# Substitutions in a nanobody against methylmalonyl-CoA mutase

Our target was methylmalonyl-CoA mutase, possibly just one domain of it: MMKVLVAKLGLDGHDRGALLLCKALREEGFDVIYTGLFATPEKVVDIAIKEKVDLIAMSLLDGSHMELFPKVAQLLKEKNLDIPLVGGGIIPEEDRVKLSELYRITGNFGPGTPLKKIVEHIKSRVLEKKFKNST

Our starting nanobody, numbered sequentially along the chain, was: QVQLQESGGGLVQAGGSLRLSCAASGSTFRIYIMGWYRQAPGKEREFVAGILRDGETIYADSVKGRFTISRDNDTVYLQMNSLKPEDTAVYYCAALVLLQGKVPVPTTYWGQGTQVTVSS

Every structure and outcome here was computed rather than measured.

## Trial 1: I33V

We began in CDR1, where the binder's Ile33 rested against target Leu127, Glu128 and Phe131. Compared with the starting design, I33V was predicted to preserve affinity. Valine lost Glu128 but kept both hydrophobic partners, which probably mattered more. The starting design remained the current lead.

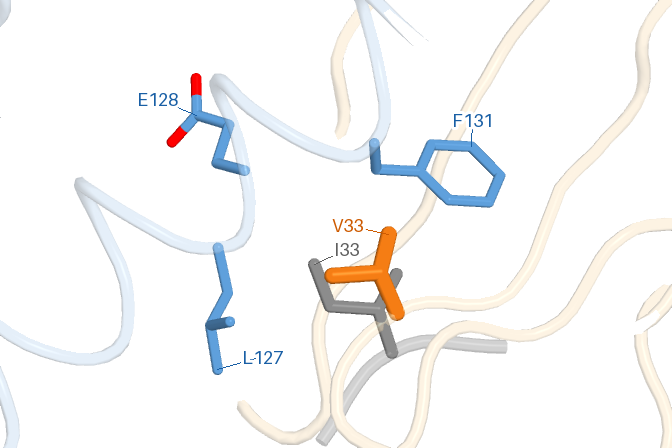
I33V beside target Leu127, Glu128 and Phe131, with the old side chain gray, the new one orange and target residues blue. In every panel, a dashed line is a polar contact in that particular model; only those that persist from model to model count as bonds in the text.

## Trial 2: Y32E and P106K

The binder's Tyr32 lay against target Lys123 and Leu127, while Pro106, in CDR3, touched target Met2, Leu127 and Lys130. With Y32E and P106K, the modelled binder underperformed the current lead. Glutamate kept only Leu127, and lysine found no stable partner. Charges may have suited this largely nonpolar patch poorly, though we could not separate the two substitutions.

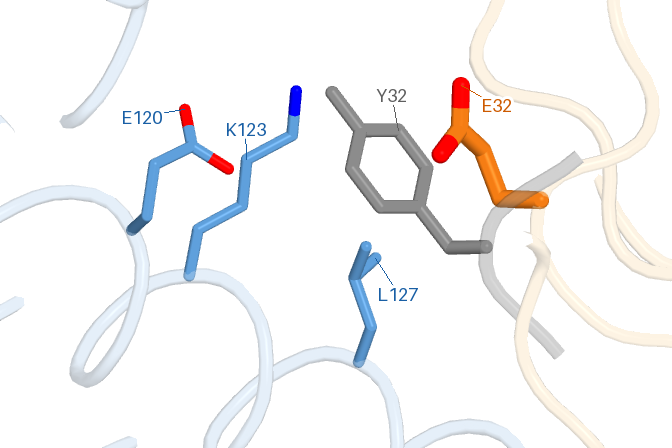
Y32E with target Glu120, Lys123 and Leu127.

## Trial 3: L96Y and P104R

Now consider two CDR3 residues. Leu96 nestled against target Leu127, Lys130 and Phe131, and Pro104 met target Met2, Glu28 and Gly29. Next to the current lead, the L96Y and P104R variant was expected to bind worse. No reliable pose emerged, so crowding by either larger side chain was only a guess.

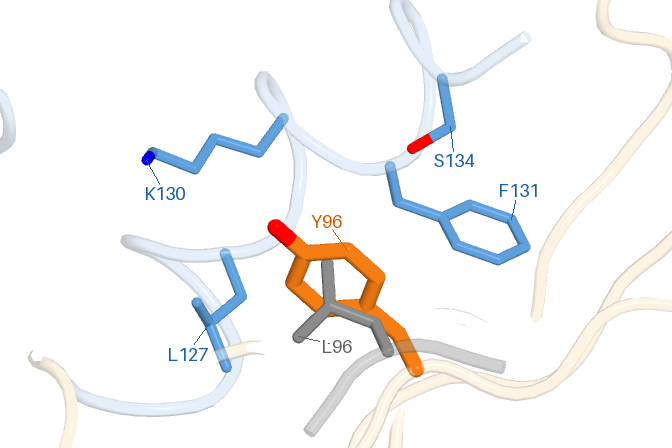
L96Y with target Leu127, Lys130, Phe131 and Ser134.

## Trial 4: L98W

Further along CDR3, Leu98 contacted target Met2, Lys123 and Leu127. L98W was predicted to reduce affinity. Yet tryptophan kept those partners and added target Phe30, so the contacts did not explain the loss. Notice that touching more of the target was no guarantee of a gain.

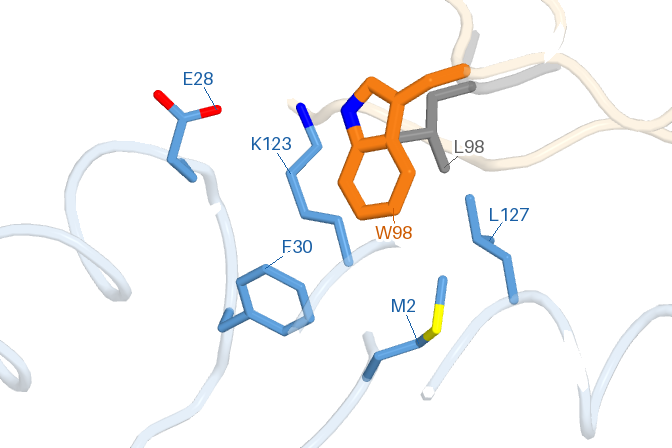
L98W with target Met2, Glu28, Phe30, Lys123 and Leu127.

## Trial 5: I58D

In CDR2, Ile58 leaned on target Glu128 and Lys132. With I58D, the modelled binder performed like the current lead. Aspartate formed salt bridges with target Arg104 and Lys132, but sat near the like charge of Glu128. Attraction may have been offset by repulsion and lost nonpolar packing, and isoleucine stayed.

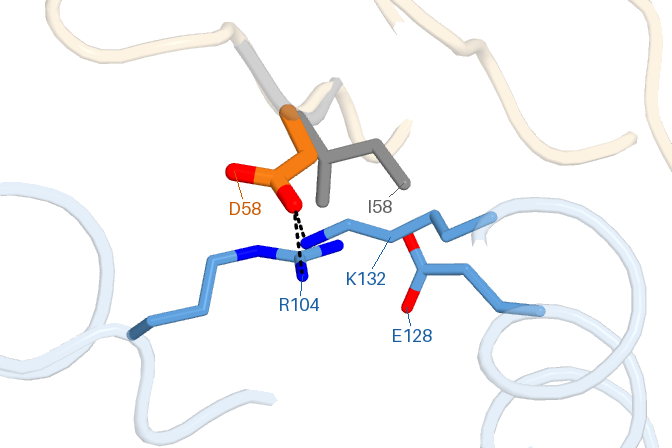
I58D with target Arg104, Glu128 and Lys132, the old binder laid onto the new pose.

## Trial 6: G35S

The binder's Gly35, in CDR1, only grazed target Phe131. The G35S variant was expected to bind worse than the current lead. Serine did reach the ring, but the binder's framework residue Tyr37 lost its hydrogen bonds to the backbone of target Phe131, Lys132 and Ser134. Even this small side chain may have nudged the target's helix end out of position.

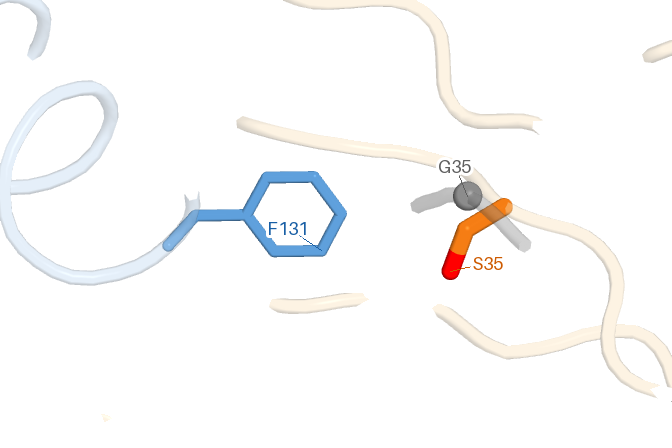
G35S with target Phe131.

## Trial 7: K102S

Back in CDR3, Lys102 just brushed target Gly29. K102S was predicted to leave affinity about the same. Serine made no lasting contact, suggesting that this position contributed little in the starting design. Lysine stayed.

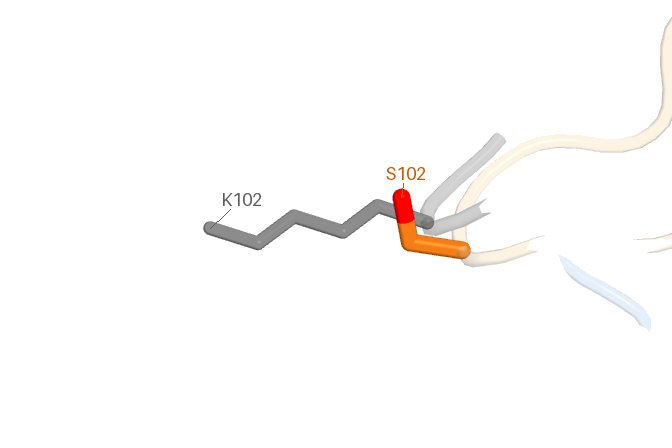
A close-up of K102S, with no target residue near enough to draw.

## Trial 8: Y32F and L96N

Recall that the binder's Tyr32 touched target Lys123 and Leu127, and its Leu96 touched target Leu127, Lys130 and Phe131. With Y32F and L96N, the modelled binder fell far below the current lead and had no dependable pose. One substitution removed a hydroxyl, and the other put a polar amide against hydrophobic residues. Either could have been responsible.

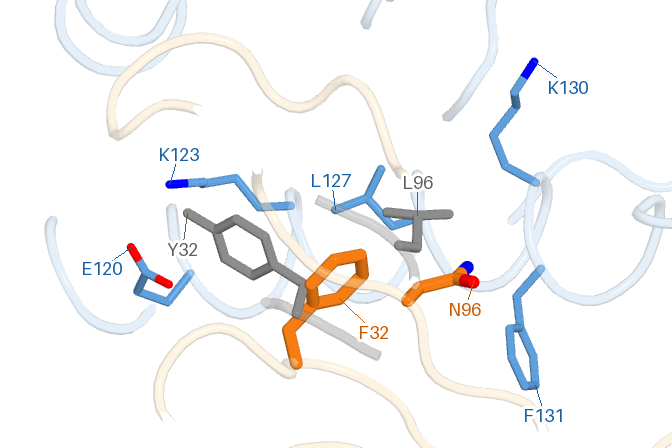
L96N and Y32F with target Glu120, Lys123, Leu127, Lys130 and Phe131.

## Trial 9: L52M

Leu52, in CDR2, made only glancing contact with target Ser124 and Glu128. The L52M variant was expected to bind about as well as the current lead. Methionine settled against Glu128, while the binder's Leu98 lost target Lys123, perhaps an even trade. The starting design still led.

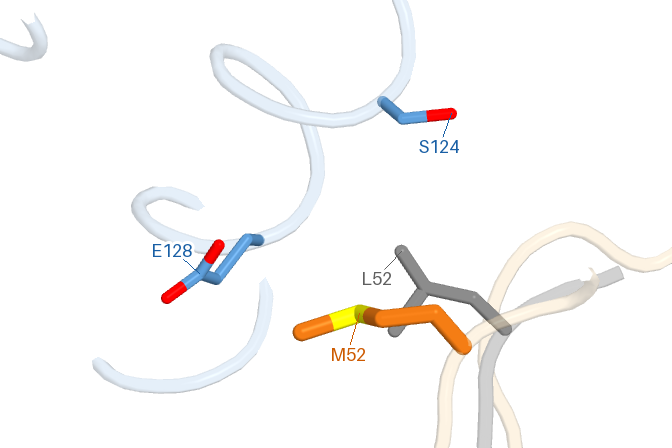
L52M with target Ser124 and Glu128.

## Trial 10: P104D

We returned to the binder's Pro104, which lay against target Met2, Glu28 and Gly29. P104D was predicted to enhance affinity, and this variant became the current lead.

Curiously, aspartate itself held no consistent contact. The gains came elsewhere: binder Tyr32 reached target Glu120, binder Leu52 met target Ser124, and binder Asp54 hydrogen-bonded to target His121. Binder Glu56 also escaped the like charge of target Glu128, although a few packing contacts were lost. Replacing the rigid proline with this short side chain may have let the loop, and with it the binder, settle differently.

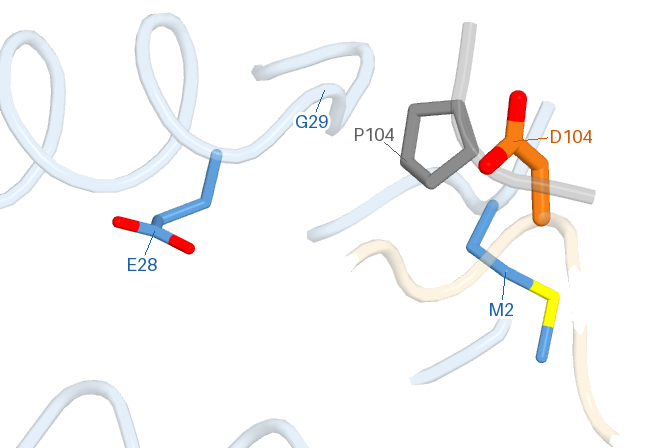
P104D with target Met2, Glu28 and Gly29.

## Trial 11: E56K and P106L

In the current lead, CDR2's Glu56 touched target Thr106, and CDR3's Pro106 touched target Lys130. With E56K and P106L, the modelled binder underperformed by a wide margin.

Lysine formed a salt bridge with target Glu128, and leucine kept Lys130. But the pose shifted, and target Glu120 lost both its salt bridge to binder Arg30 and its hydrogen bond to binder Tyr32. The new charge pair apparently could not make up for that, though either substitution might have caused the shift.

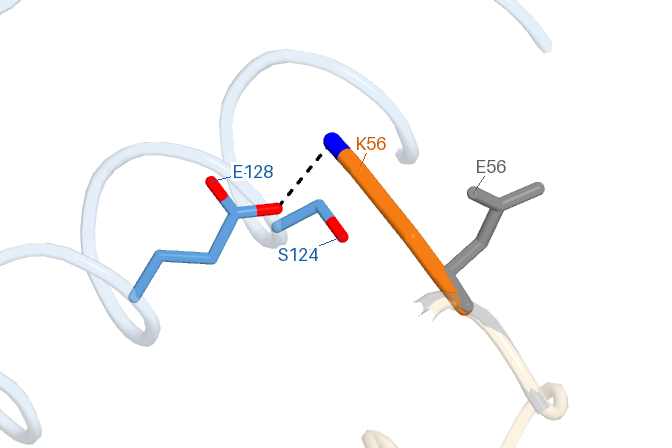
E56K with target Ser124 and Glu128, the old binder laid onto the new pose.

## Trial 12: D54S and I58L

Both of these positions lay in CDR2, where Asp54 hydrogen-bonded to target His121 and Ile58 rested on target Glu128 and Lys132. The D54S and I58L variant was expected to bind better than the current lead, and took its place, with P104D retained.

Serine had no regular partner, and leucine kept both of isoleucine's. Over in CDR3, Lys102 now touched target Glu28, and Val103 made a backbone-to-backbone hydrogen bond with it. These contacts may have outweighed the loss of binder Arg30's salt bridge and binder Glu56's return toward target Glu128. Neither substitution could be credited alone.

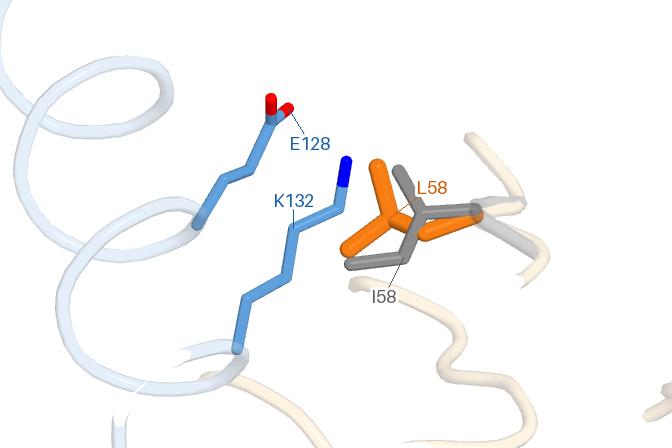
I58L with target Glu128 and Lys132, the old binder laid onto the new pose.

## Trial 13: E56K and P106M

The binder's Glu56 now sat near the like charge of target Glu128, and its Pro106 touched target Met2 and Lys130. Together, E56K and P106M were predicted to reduce affinity sharply, leaving no credible pose. Every variant lacking Pro106 had fared worse, so its ring may have shaped CDR3, but it was never replaced alone.

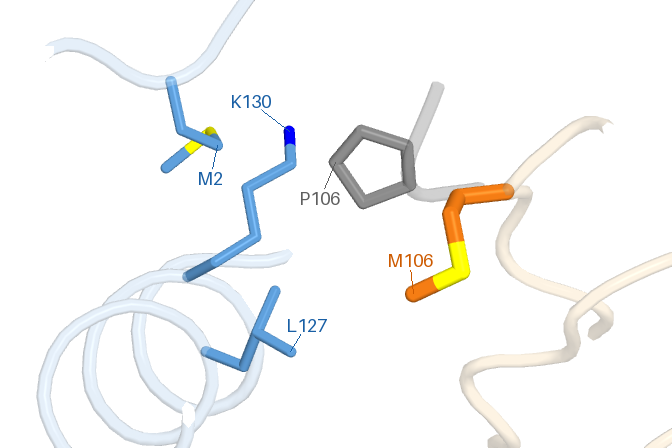
P106M with target Met2, Leu127 and Lys130, the variant laid onto the earlier design's pose.

## Trial 14: Y32D and K102T

By now, binder Tyr32 lay along target Lys123, Ser124 and Leu127, hydrogen-bonding to Glu120 and the Ser124 backbone. Binder Lys102 touched target Glu28 and hydrogen-bonded to the backbone of target Glu27. With Y32D and K102T, the modelled binder did far worse than the current lead, and its placement was uncertain. The shorter side chains probably could not span those distances, and aspartate brought negative charge toward Glu120.

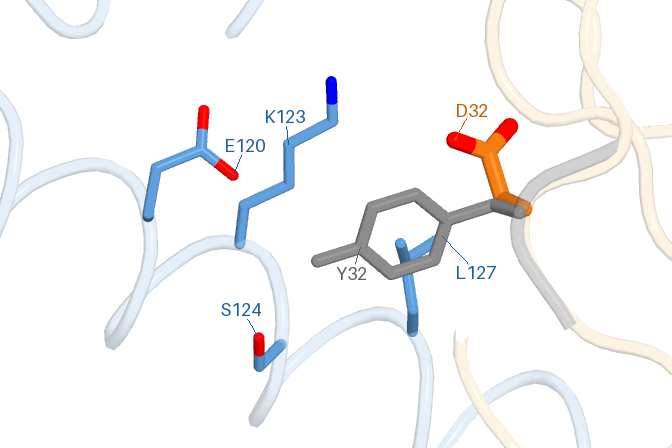
Y32D with target Glu120, Lys123, Ser124 and Leu127.

## Trial 15: T108G

Thr108, late in CDR3, both touched and hydrogen-bonded to target Ser134. The T108G variant was expected to bind far worse than the current lead, and yielded no trustworthy pose. Here we could blame a single substitution. Glycine removed the side chain and added backbone flexibility, plausibly loosening both the contact and the loop.

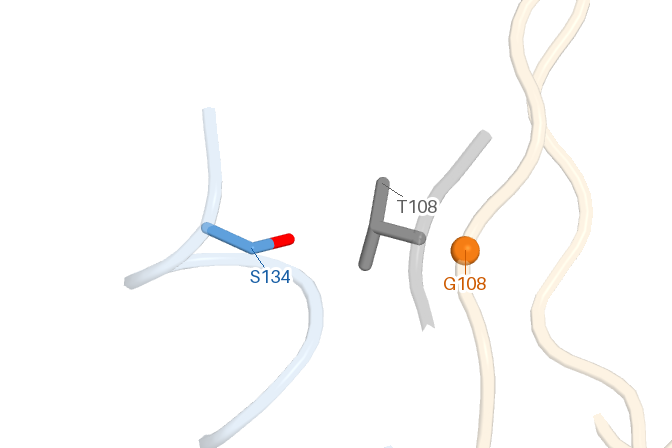
T108G with target Ser134.

## Trial 16: Y32F and G35S

In CDR1, Tyr32 held the target helix from Glu120 to Leu127, while Gly35 skimmed target Phe131. Y32F with G35S was predicted to weaken binding greatly, and no convincing pose remained. Phenylalanine lacked tyrosine's hydrogen-bonding hydroxyl, but G35S had already been unfavorable alone, so the hydroxyl's share stayed unknown.

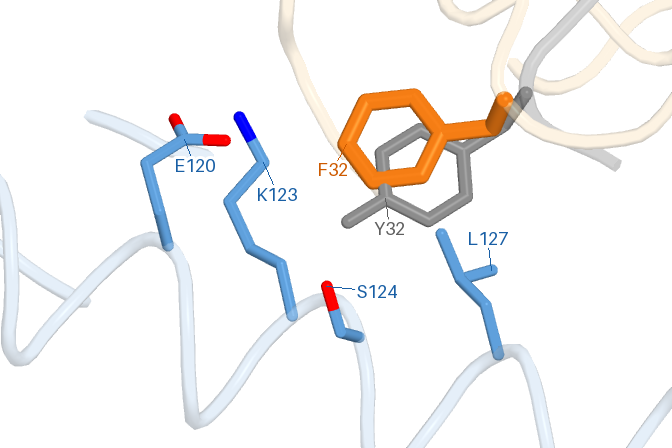
Y32F with target Glu120, Lys123, Ser124 and Leu127.

## Trial 17: I33V and L96F

The binder's Ile33 contacted target Leu127 and Phe131, and its Leu96 contacted target Lys130 and Phe131. With I33V and L96F, the modelled binder trailed far behind the current lead and could not be placed with confidence. Since I33V had been tolerated in the starting design, suspicion fell on phenylalanine, perhaps a poor fit beside Phe131, though it was not tested alone.

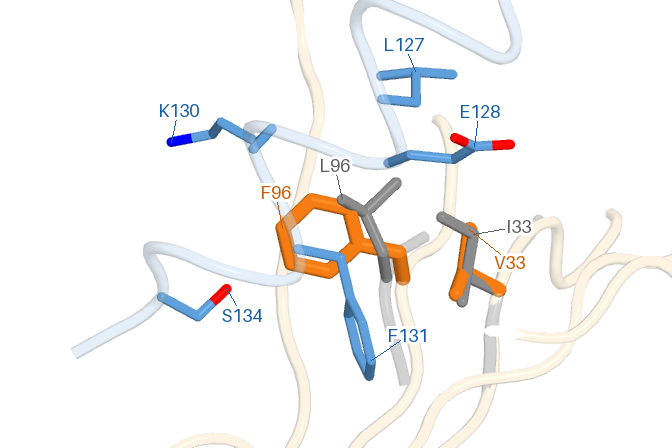
L96F and I33V with target Leu127, Glu128, Lys130, Phe131 and Ser134, the variant laid onto the earlier design's pose.

## The resulting design

The best design came from trial 12 and carried D54S, I58L and P104D. It had a confidently modelled interface and was predicted to bind far better than the start.

Its sequence was: QVQLQESGGGLVQAGGSLRLSCAASGSTFRIYIMGWYRQAPGKEREFVAGILRSGETLYADSVKGRFTISRDNDTVYLQMNSLKPEDTAVYYCAALVLLQGKVDVPTTYWGQGTQVTVSS

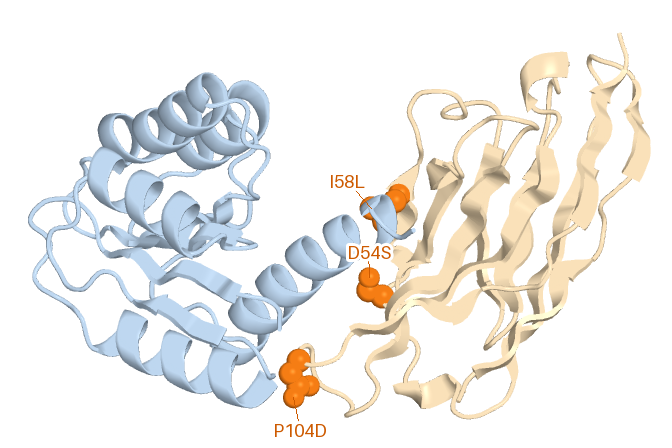
The whole complex, with the target pale blue, the binder pale orange and side chains that differ from the start as orange spheres.

## What this target wants from a binder

So what did the predictions favor? At the center, they favored nonpolar side chains around target Leu127 and Phe131, supplied by the binder's Ile33, Phe47, Ala94, Leu96 and Leu98, with Gly35 leaving room. Hydrogen bonds flanked that core: binder Tyr32 to target Glu120 and Ser124, binder Tyr37 to the backbone at the helix end, and binder Thr108 to target Ser134. At the edges, they favored leucine at binder position 58, tested only alongside Ser54, and a CDR3 with Asp104 and Pro106 whose Lys102 and Val103 reached target Glu27 and Glu28.

The predictions argued against serine at binder position 35, tryptophan at 98 and glycine at 108. Less certainly, since those substitutions came in pairs, they disfavored replacing Tyr32, Leu96 or Pro106, or putting lysine at 56. Above all, they favored preserving the core and its flanking hydrogen bonds over adding salt bridges or bulk.